Q: Which surface of the target does this binder cover? The target is a Flavobacteriales protein containing a transposase IS116/IS110/IS902 C-terminal domain.

Target sequence: MSSDLRKELKQVLILLIRRIDKFEKKIEQIGRLAYKDTVERIKTIPGIGLKTAIMMSVITDNFTKFDNYKQLTAFVGFSPRLYQSGTSVKGKGHICKMGKPQIRKLLYLCSWSAKRVNKNCIEMYERLKEKGKPERVIKIAIANKLIKQIFSIATNKQIYNENHQNLYFLK

Starting minibinder, 80 residues: DEDEEEVPMFFLIYMLFNARKFIKFSKKIKDDKKKYILMDIVSLFMKMAEAFDNGEVNEETIEKYNNIFAKLFKLLKKER

The predicted pose of the binder on its target:
């Protein structure tokens, strides 16, 4: 029983892994066709991968319905009490509602990577850690920092550039 | 005017993240009851993937799948 069950589970998981590869190929195909420039620009942000770039582009409809990054932060909803003031966002109905929890998970995971590889996020992590902030609070702050970087790059048609941060911090 | 073309894209992303979560969780499962639950989840996932390949997925279908996955995943966590 247990041995047969273990073998059966292994076979099912192998099929699942193969299916995941097929999904990844389809996501890349669709995302590169529908949101090519935006996805490639967002990917230049250290800590942001292809899946997050595509998801942000899809759920925001290429950022066409946001006037500022605070509207995007409120839409994502990391801190609902802070971002429930009158800001409204037009989105594609059902898909926007389905995407919010998943994009929050993606951005929170990105904050873990970004605190190691994104200069602005590394500096924020160190400052907040020195102030004694809990790790979860720091990672949420980094996730909101990443939202600002994503919004700026997507709406200004830019590529990530950390050189400005080095110049501004050399005093 | 319908958002059905974008629904498949979001559904793919949702399915991908859940599938990766199932694989990660499978490495932690020790008892046979949880193994059976995970196999049911993956079997349902594979049926949903096939429905998607055949163009048989819409907003109502996606909501139904999302609710079923949420219930099944709670069962996996509850009995840990």
């Amino acid at each position: 029983m247990s041995s047969d069950l273990r073998k059966e589970l292994k076979q099912v998981l192998i099929l699942l892994i193969r299916r995941i590869d097929k999904f990844e190929k389809k996501i890349e195909q669709i995302g590169r066709l529908a949101y090519k420039d935006t996805v490639e620009r967002i990917k230049t942000i250290p800590g942001i991968g292809l899946k997050t770039a595509i998801m942000m582009s899809v759920i925001t409809d290429n950022f066409t319905k946001f006037d500022n990054y605070k509207q995007l932060t409120a839409f994502v909803g990391f801190s609902p009490r802070l971002y429930q003031s009158g800001t409204s966002v037009k989105g594609k109905g059902h898909i926007c509602k389905m995407g919010k929890p998943q994009i929050r998970k993606l951005l929170y995971l990105c904050s873990w990577s970004a605190k190691r590889v994104n200069k602005n996020c590394i500096e924020m992590y160190e400052r907040l850690k020195e102030k004694g902030k809990p790790e979860r609070v720091i990672k949420i702050a980094i996730a909101n920092k990443l939202i600002k970087q994503i919004f700026s790059i997507a709406t200004n048609k830019q590529i990530y550039n950390e050189n400005h941060q080095n110049l501004y911090f050399l005093k | 005017d319908e958002d059905e073309e974008e629904v498949p894209m979001f559904f793919l992303i949702y399915m991908l993240f859940n599938a990766r979560k199932f694989i990660k969780f499978s490495k932690k499962i020790k008892d046979d009851k949880k193994k059976y639950i995970l196999m049911d989840i993956v079997s349902l996932f594979m049926k949903m993937a096939e429905a998607f390949d055949n163009g048989e997925v819409n907003e109502e279908t996606i909501e139904k799948y999302n609710n079923i996955f949420a219930k099944l995943f709670k069962l996996l966590k509850k009995e840990r």

A: Its three helices cover a largely hydrophobic face of the target's helices, along with neighboring loops and charged residues. All structures and changes in binding described here are computed, not measured. Each mutant carries swaps in the binder and is compared with the template, the best design so far.

Q: What does L16R/N18F do?

A: It is predicted to bind far more weakly. Binder Leu16, in helix 1, rests against target Ile20, Glu24 and Ile27, while binder Asn18 has no stable partner. The mutant cannot be placed reliably, but burying a charge among isoleucines is a likely cost.

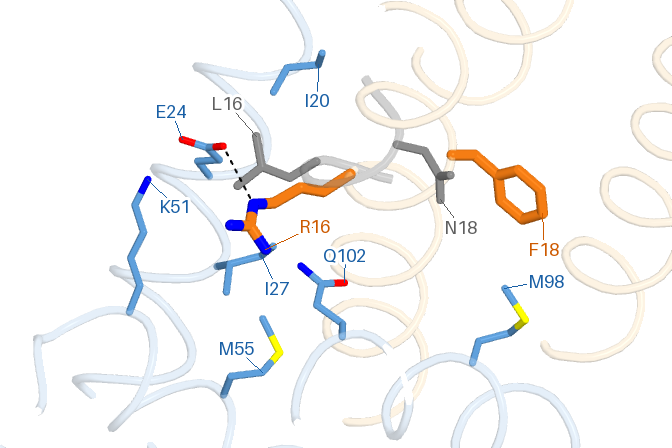
L16R/N18F, with old side chains gray, new ones orange, and target residues including Ile20, Glu24 and Ile27 blue. In every panel, a dashed line is a polar contact in that particular model; the text follows the consensus of the predictions, so the two can differ.

Q: And L16R/D32E?

A: Again, much weaker binding is predicted, with no dependable pose. Binder Asp32 touches target Leu5 in the template. Suspicion falls on the shared arginine, though neither mutant isolates it.

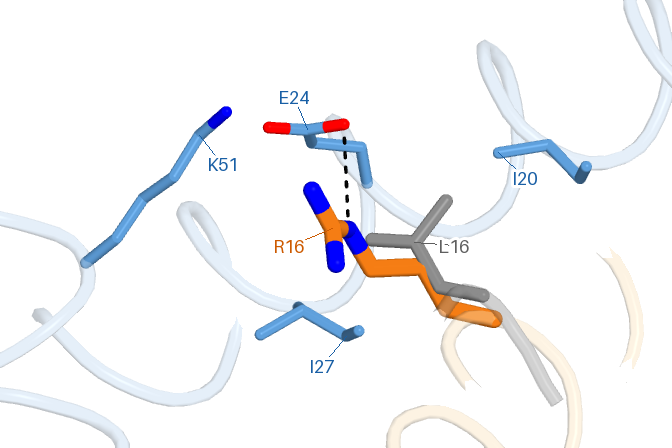
L16R beside target Ile20, Glu24, Ile27 and Lys51.

Q: How about Y36Q/D53Y, in helix 2?

A: This mutant is predicted to bind more weakly, and its placement is uncertain. Binder Tyr36 leans on target Leu5, and binder Asp53 forms a salt bridge with target Arg19. Losing either the ring or the charge could matter.

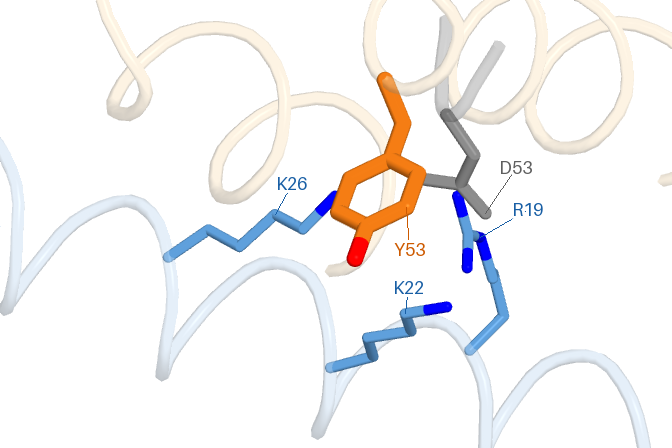
D53Y laid onto the template's pose, near target Arg19, Lys22 and Lys26.

Q: What happens with F17Y/M46L?

A: Predicted binding weakens. Binder Phe17 meets target Leu106, while binder Met46 lies across target Leu15, Leu16 and Arg19. An added hydroxyl or a branched chain may fit these spots poorly, but there is no trustworthy pose to check.

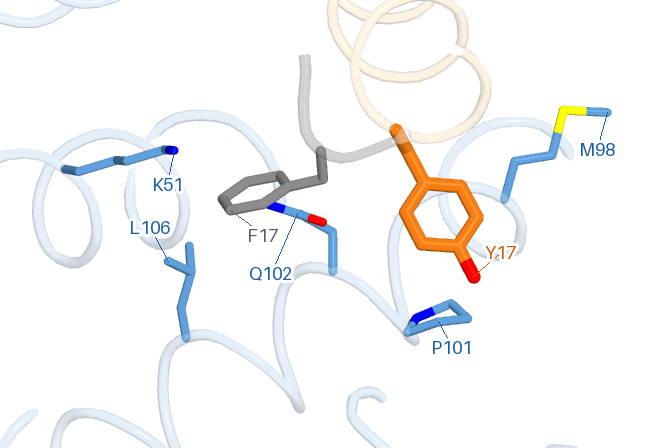
F17Y near target Pro101, Gln102 and Leu106.

Q: And L16E/D53N?

A: It is predicted to bind far more weakly, without a settled pose. Asparagine gives up the salt bridge to target Arg19. Both charges at binder position 16 now accompany large losses, suggesting a need for a hydrophobic side chain.

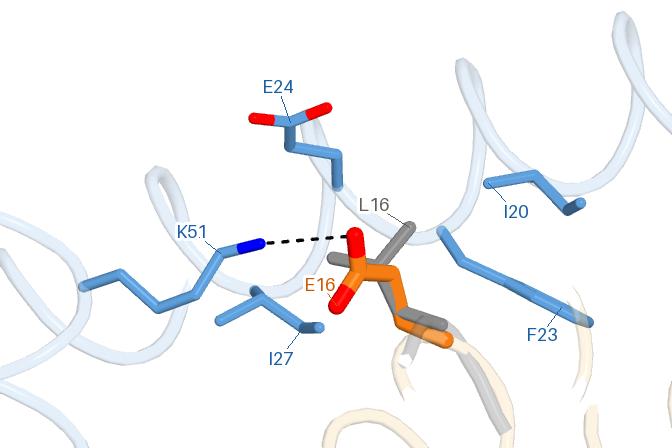
L16E among target Ile20, Phe23, Glu24 and Ile27.

Q: What about I23R/E50Q/F52Y?

A: Far weaker binding is predicted, and the arrangement is unclear. Binder Ile23 sits against target Leu16 and Ile17, whereas binder Glu50 and Phe52 only graze the target. Arginine on that nonpolar patch is the likeliest culprit.

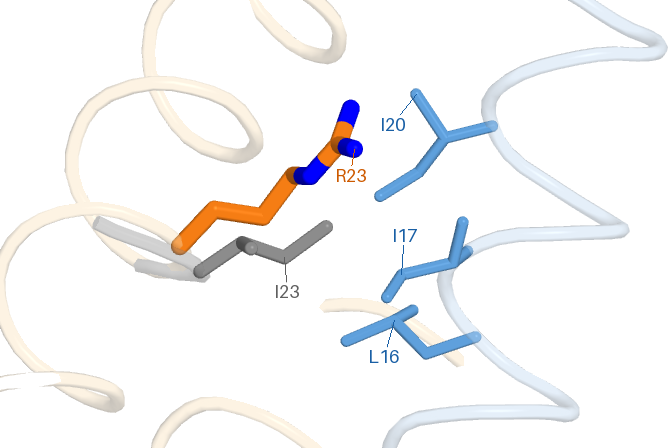
I23R beside target Leu16, Ile17 and Ile20.

Q: How does D3K/F10L/F69L fare?

A: It is predicted to bind far more tightly and becomes the template. Binder Phe10 presses into a patch including target Met55, Ile59 and Met98, which the smaller leucine merely brushes. Binder Lys3 hardly reaches the target, and position 69 has no lasting contact either way. Elsewhere, binder Arg20 gains a salt bridge to target Asp21, and binder Phe52 meets target Phe23. Less bulk may let the helices settle better, but no single swap can be credited.

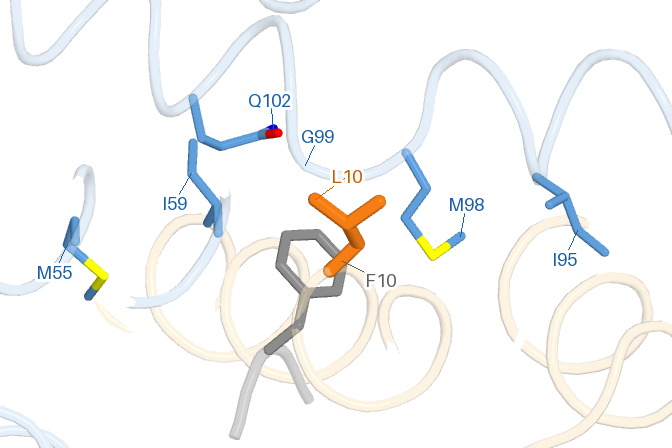
F10L with target Met55, Ile59, Ile95 and Met98.

Q: What does F17Y/V42I do on that template?

A: It is predicted to bind more weakly. The binder's ring at 17 leaves target Leu106 for Pro101, keeping Gln102, while binder Ile42 retains valine's partners. The hydroxyl may be unwelcome beside leucine, which also fits the earlier F17Y mutant.

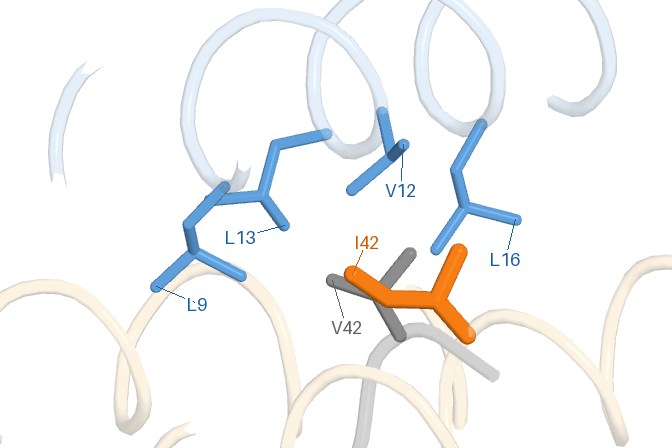
V42I facing target Val12, Leu13 and Leu16.

Q: And D32E/E63I?

A: The prediction is weaker binding. Binder Asp32 pairs with target Arg6 in this template, and the longer glutamate trades that salt bridge for contact with target Leu5. Binder Ile63 newly reaches target His94, apparently without compensating.

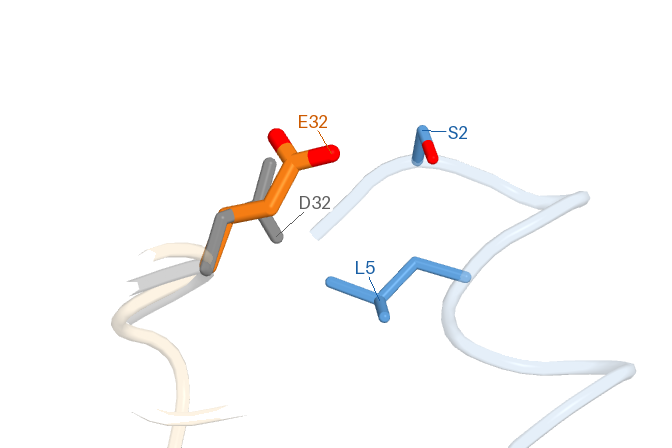
D32E near target Ser2 and Leu5, with the old binder laid onto the new pose.

Q: What about A19G/E63I?

A: This too is predicted to bind more weakly. Binder Ala19 rests on target Ile20, which glycine scarcely reaches, and binder Ile63 only skims target His94. Glycine may also loosen helix 1, though E63I is common to both mutants and could contribute.

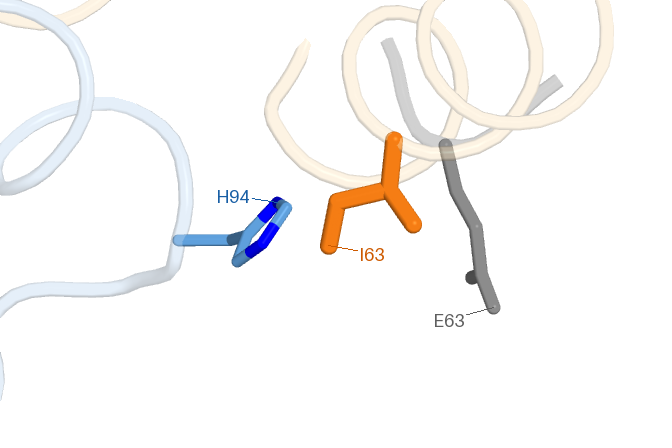
E63I beside target His94, with the old binder laid onto the new pose.

Q: And Y36W/A49R?

A: Predicted binding is much weaker, with no reliable placement. Binder Ala49 tucks against target Arg19 and Phe23, so arginine probably brings crowding and charge repulsion. The larger tryptophan might also disturb the contact with target Leu5.

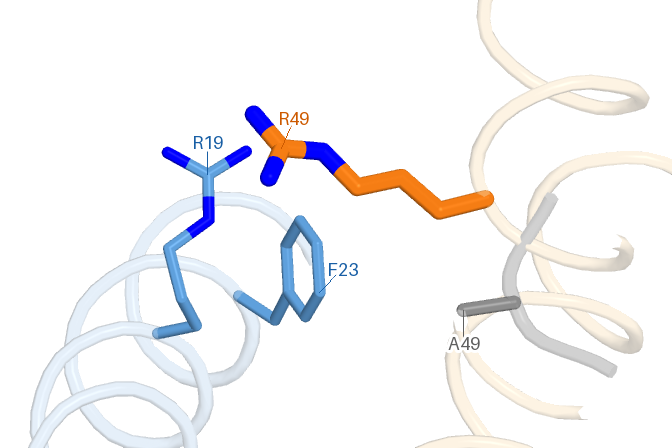
A49R next to target Arg19 and Phe23.

Q: What comes of E6K/M39I?

A: The mutant is predicted to bind more tightly, and both swaps join the template. Binder Glu6 pairs with target Lys65, whereas lysine pairs with target Asp61, plausibly turning a nearby like charge into a partner. Binder Ile39 keeps methionine's contacts with target Glu8 and Leu9, and its share of the gain is unknown.

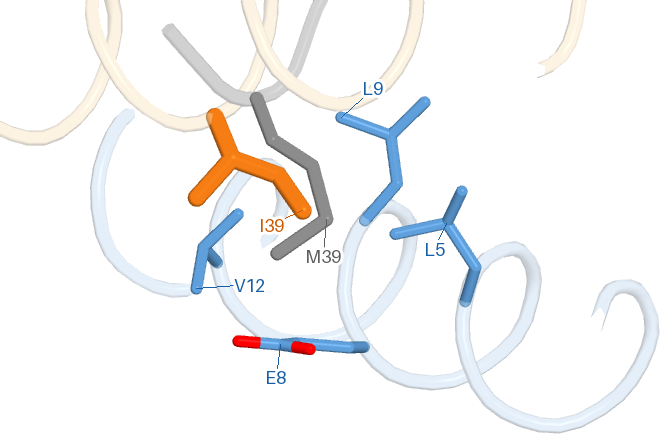
M39I alongside target Leu5, Glu8, Leu9 and Val12.

Q: How about I13V/N18F?

A: It is predicted to bind far more weakly. Binder Ile13 nestles among target Ile27, Met55, Val58, Ile59 and Gln102, and the shorter valine loses Ile59 and Gln102. Binder Phe18 engages target Ile95 and Met98 as the pose shifts, so the new ring may draw helix 1 out of position.

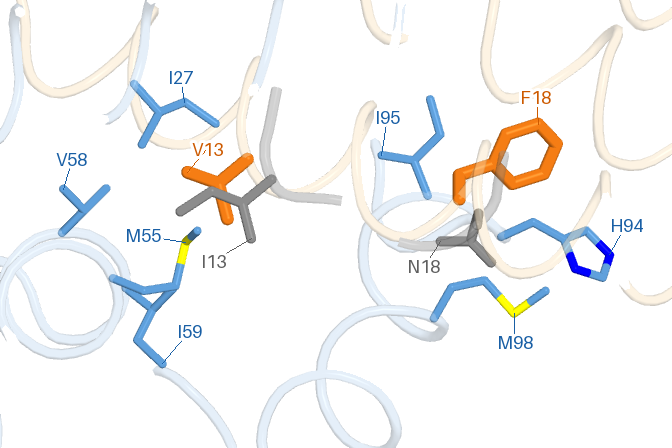
I13V/N18F with target Ile27, Val58, Ile95 and Met98.

Q: And I13V/S43R?

A: Weaker binding is expected. Binder position 43 makes no persistent contact as either residue, while binder Val13 retains only target Ile27 and Ile59. This suggests that isoleucine's extra carbon helps fill the site.

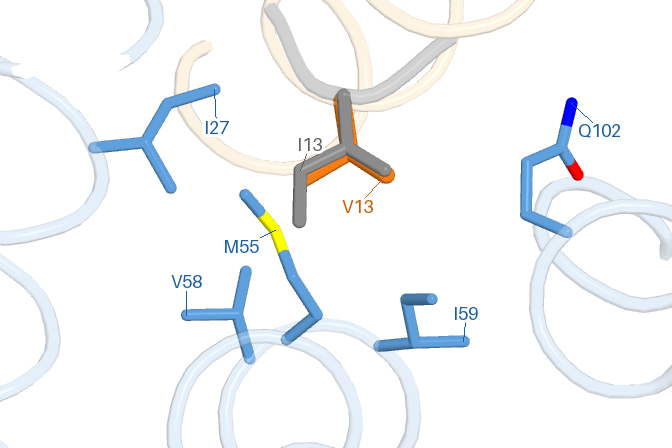
I13V among target Ile27, Met55, Val58, Ile59 and Gln102.

Q: What about I13V/M46L/E50D?

A: It is also predicted to bind more weakly. Binder Val13 now holds only target Ile59 and Gln102. Binder Leu46 keeps methionine's partners, and binder Asp50 gains a salt bridge to target Arg19, which seems insufficient to offset the poorer packing.

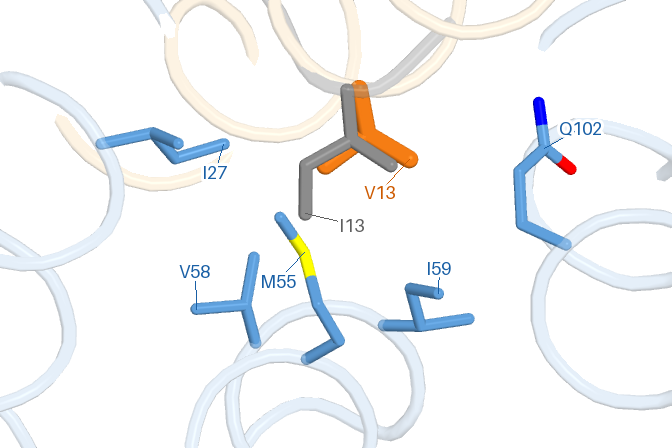
I13V with target Ile27, Met55, Val58, Ile59 and Gln102 around it.

Q: How does M15H/M46L do?

A: Much weaker binding is predicted. Binder position 15 still touches target Phe23, and binder Leu46 exchanges target Arg19 for Leu15. These modest changes do not explain so large a loss. Polar histidine may cover the ring poorly, and every mutant containing M46L has lost ground, always alongside other swaps.

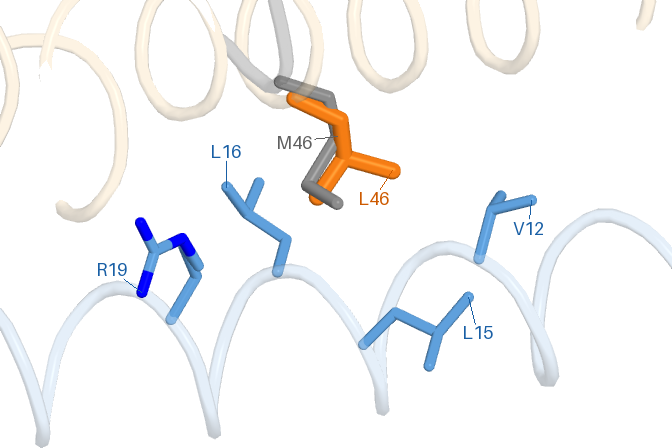
M46L near target Val12, Leu15, Leu16 and Arg19.

Q: And M9L/N66S?

A: It is predicted to bind more tightly, making it the new template. Binder Leu9 keeps target Ile30 and Val58 but releases Ile27, while binder Ser66 just brushes target His94. Farther off, binder Asp32 gains a hydrogen bond to the backbone of target Met1. The local contacts offer no clear explanation.

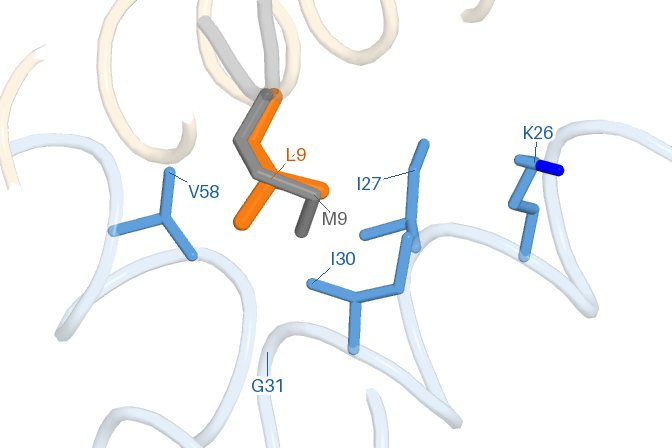
M9L beside target Ile27, Ile30 and Val58.

Q: What does L10Q/L12Y/N18H do?

A: It is predicted to bind far more weakly. Binder Leu10 covers target Ile59 and Met98, whereas glutamine meets target Ile95 and hydrogen bonds to the backbone of target Val58. Binder Tyr12 keeps leucine's partners, and binder His18 reaches target Met98. Lost hydrophobic cover may outweigh the new bond, though any of the swaps could contribute.

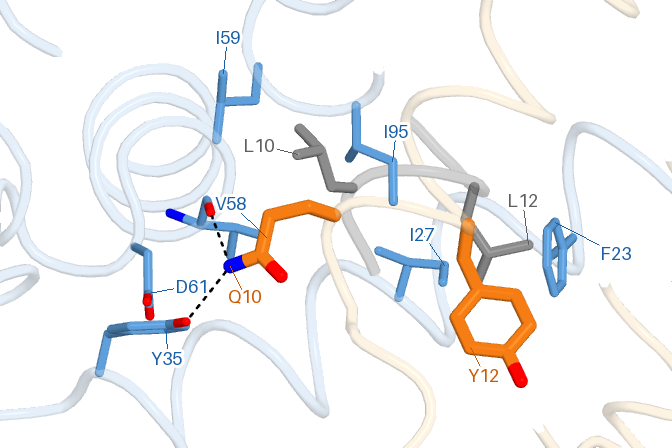
L10Q/L12Y with target Phe23, Ile27, Val58, Ile59 and Ile95.

Q: Which design is best overall?

A: The one carrying D3K/E6K/M9L/F10L/M39I/N66S/F69L. It is predicted to bind far more tightly than the start, with a confidently modelled interface.

Final sequence: DEKEEKVPLLFLIYMLFNARKFIKFSKKIKDDKKKYILIDIVSLFMKMAEAFDNGEVNEETIEKYSNILAKLFKLLKKER

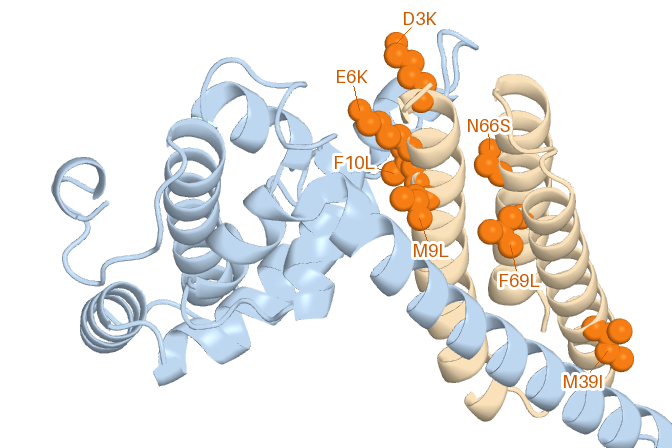
The final complex, with the target pale blue, the binder pale orange and side chains that differ from the start as orange spheres.

Q: So what does this target want from a binder?

A: The predictions favor a closely fitted hydrophobic face. On binder helix 1, that means leucines at 9 and 10, isoleucine at 13 for the site around target Met55 and Ile59, and phenylalanine at 17 for target Leu106. Binder Leu12, Met15, Leu16, Ala19 and Ile23 cover the target helix from Leu16 to Ile27. Helix 2 extends that face with binder Val42, Met46 and a small Ala49, while binder Ile62 in helix 3 covers target Ile95 and Met98.

Charges are favored where they find a partner: binder Lys6 with target Asp61, binder Arg20 with target Asp21 and Glu24, and binder Asp53 with target Arg19.

The predictions argue against charge at binder positions 16, 23 and 49, smaller residues at 13 and 19, more polar ones at 10, 15 and 17, and rings at 18. Because the swaps come in groups, each of these preferences remains an inference.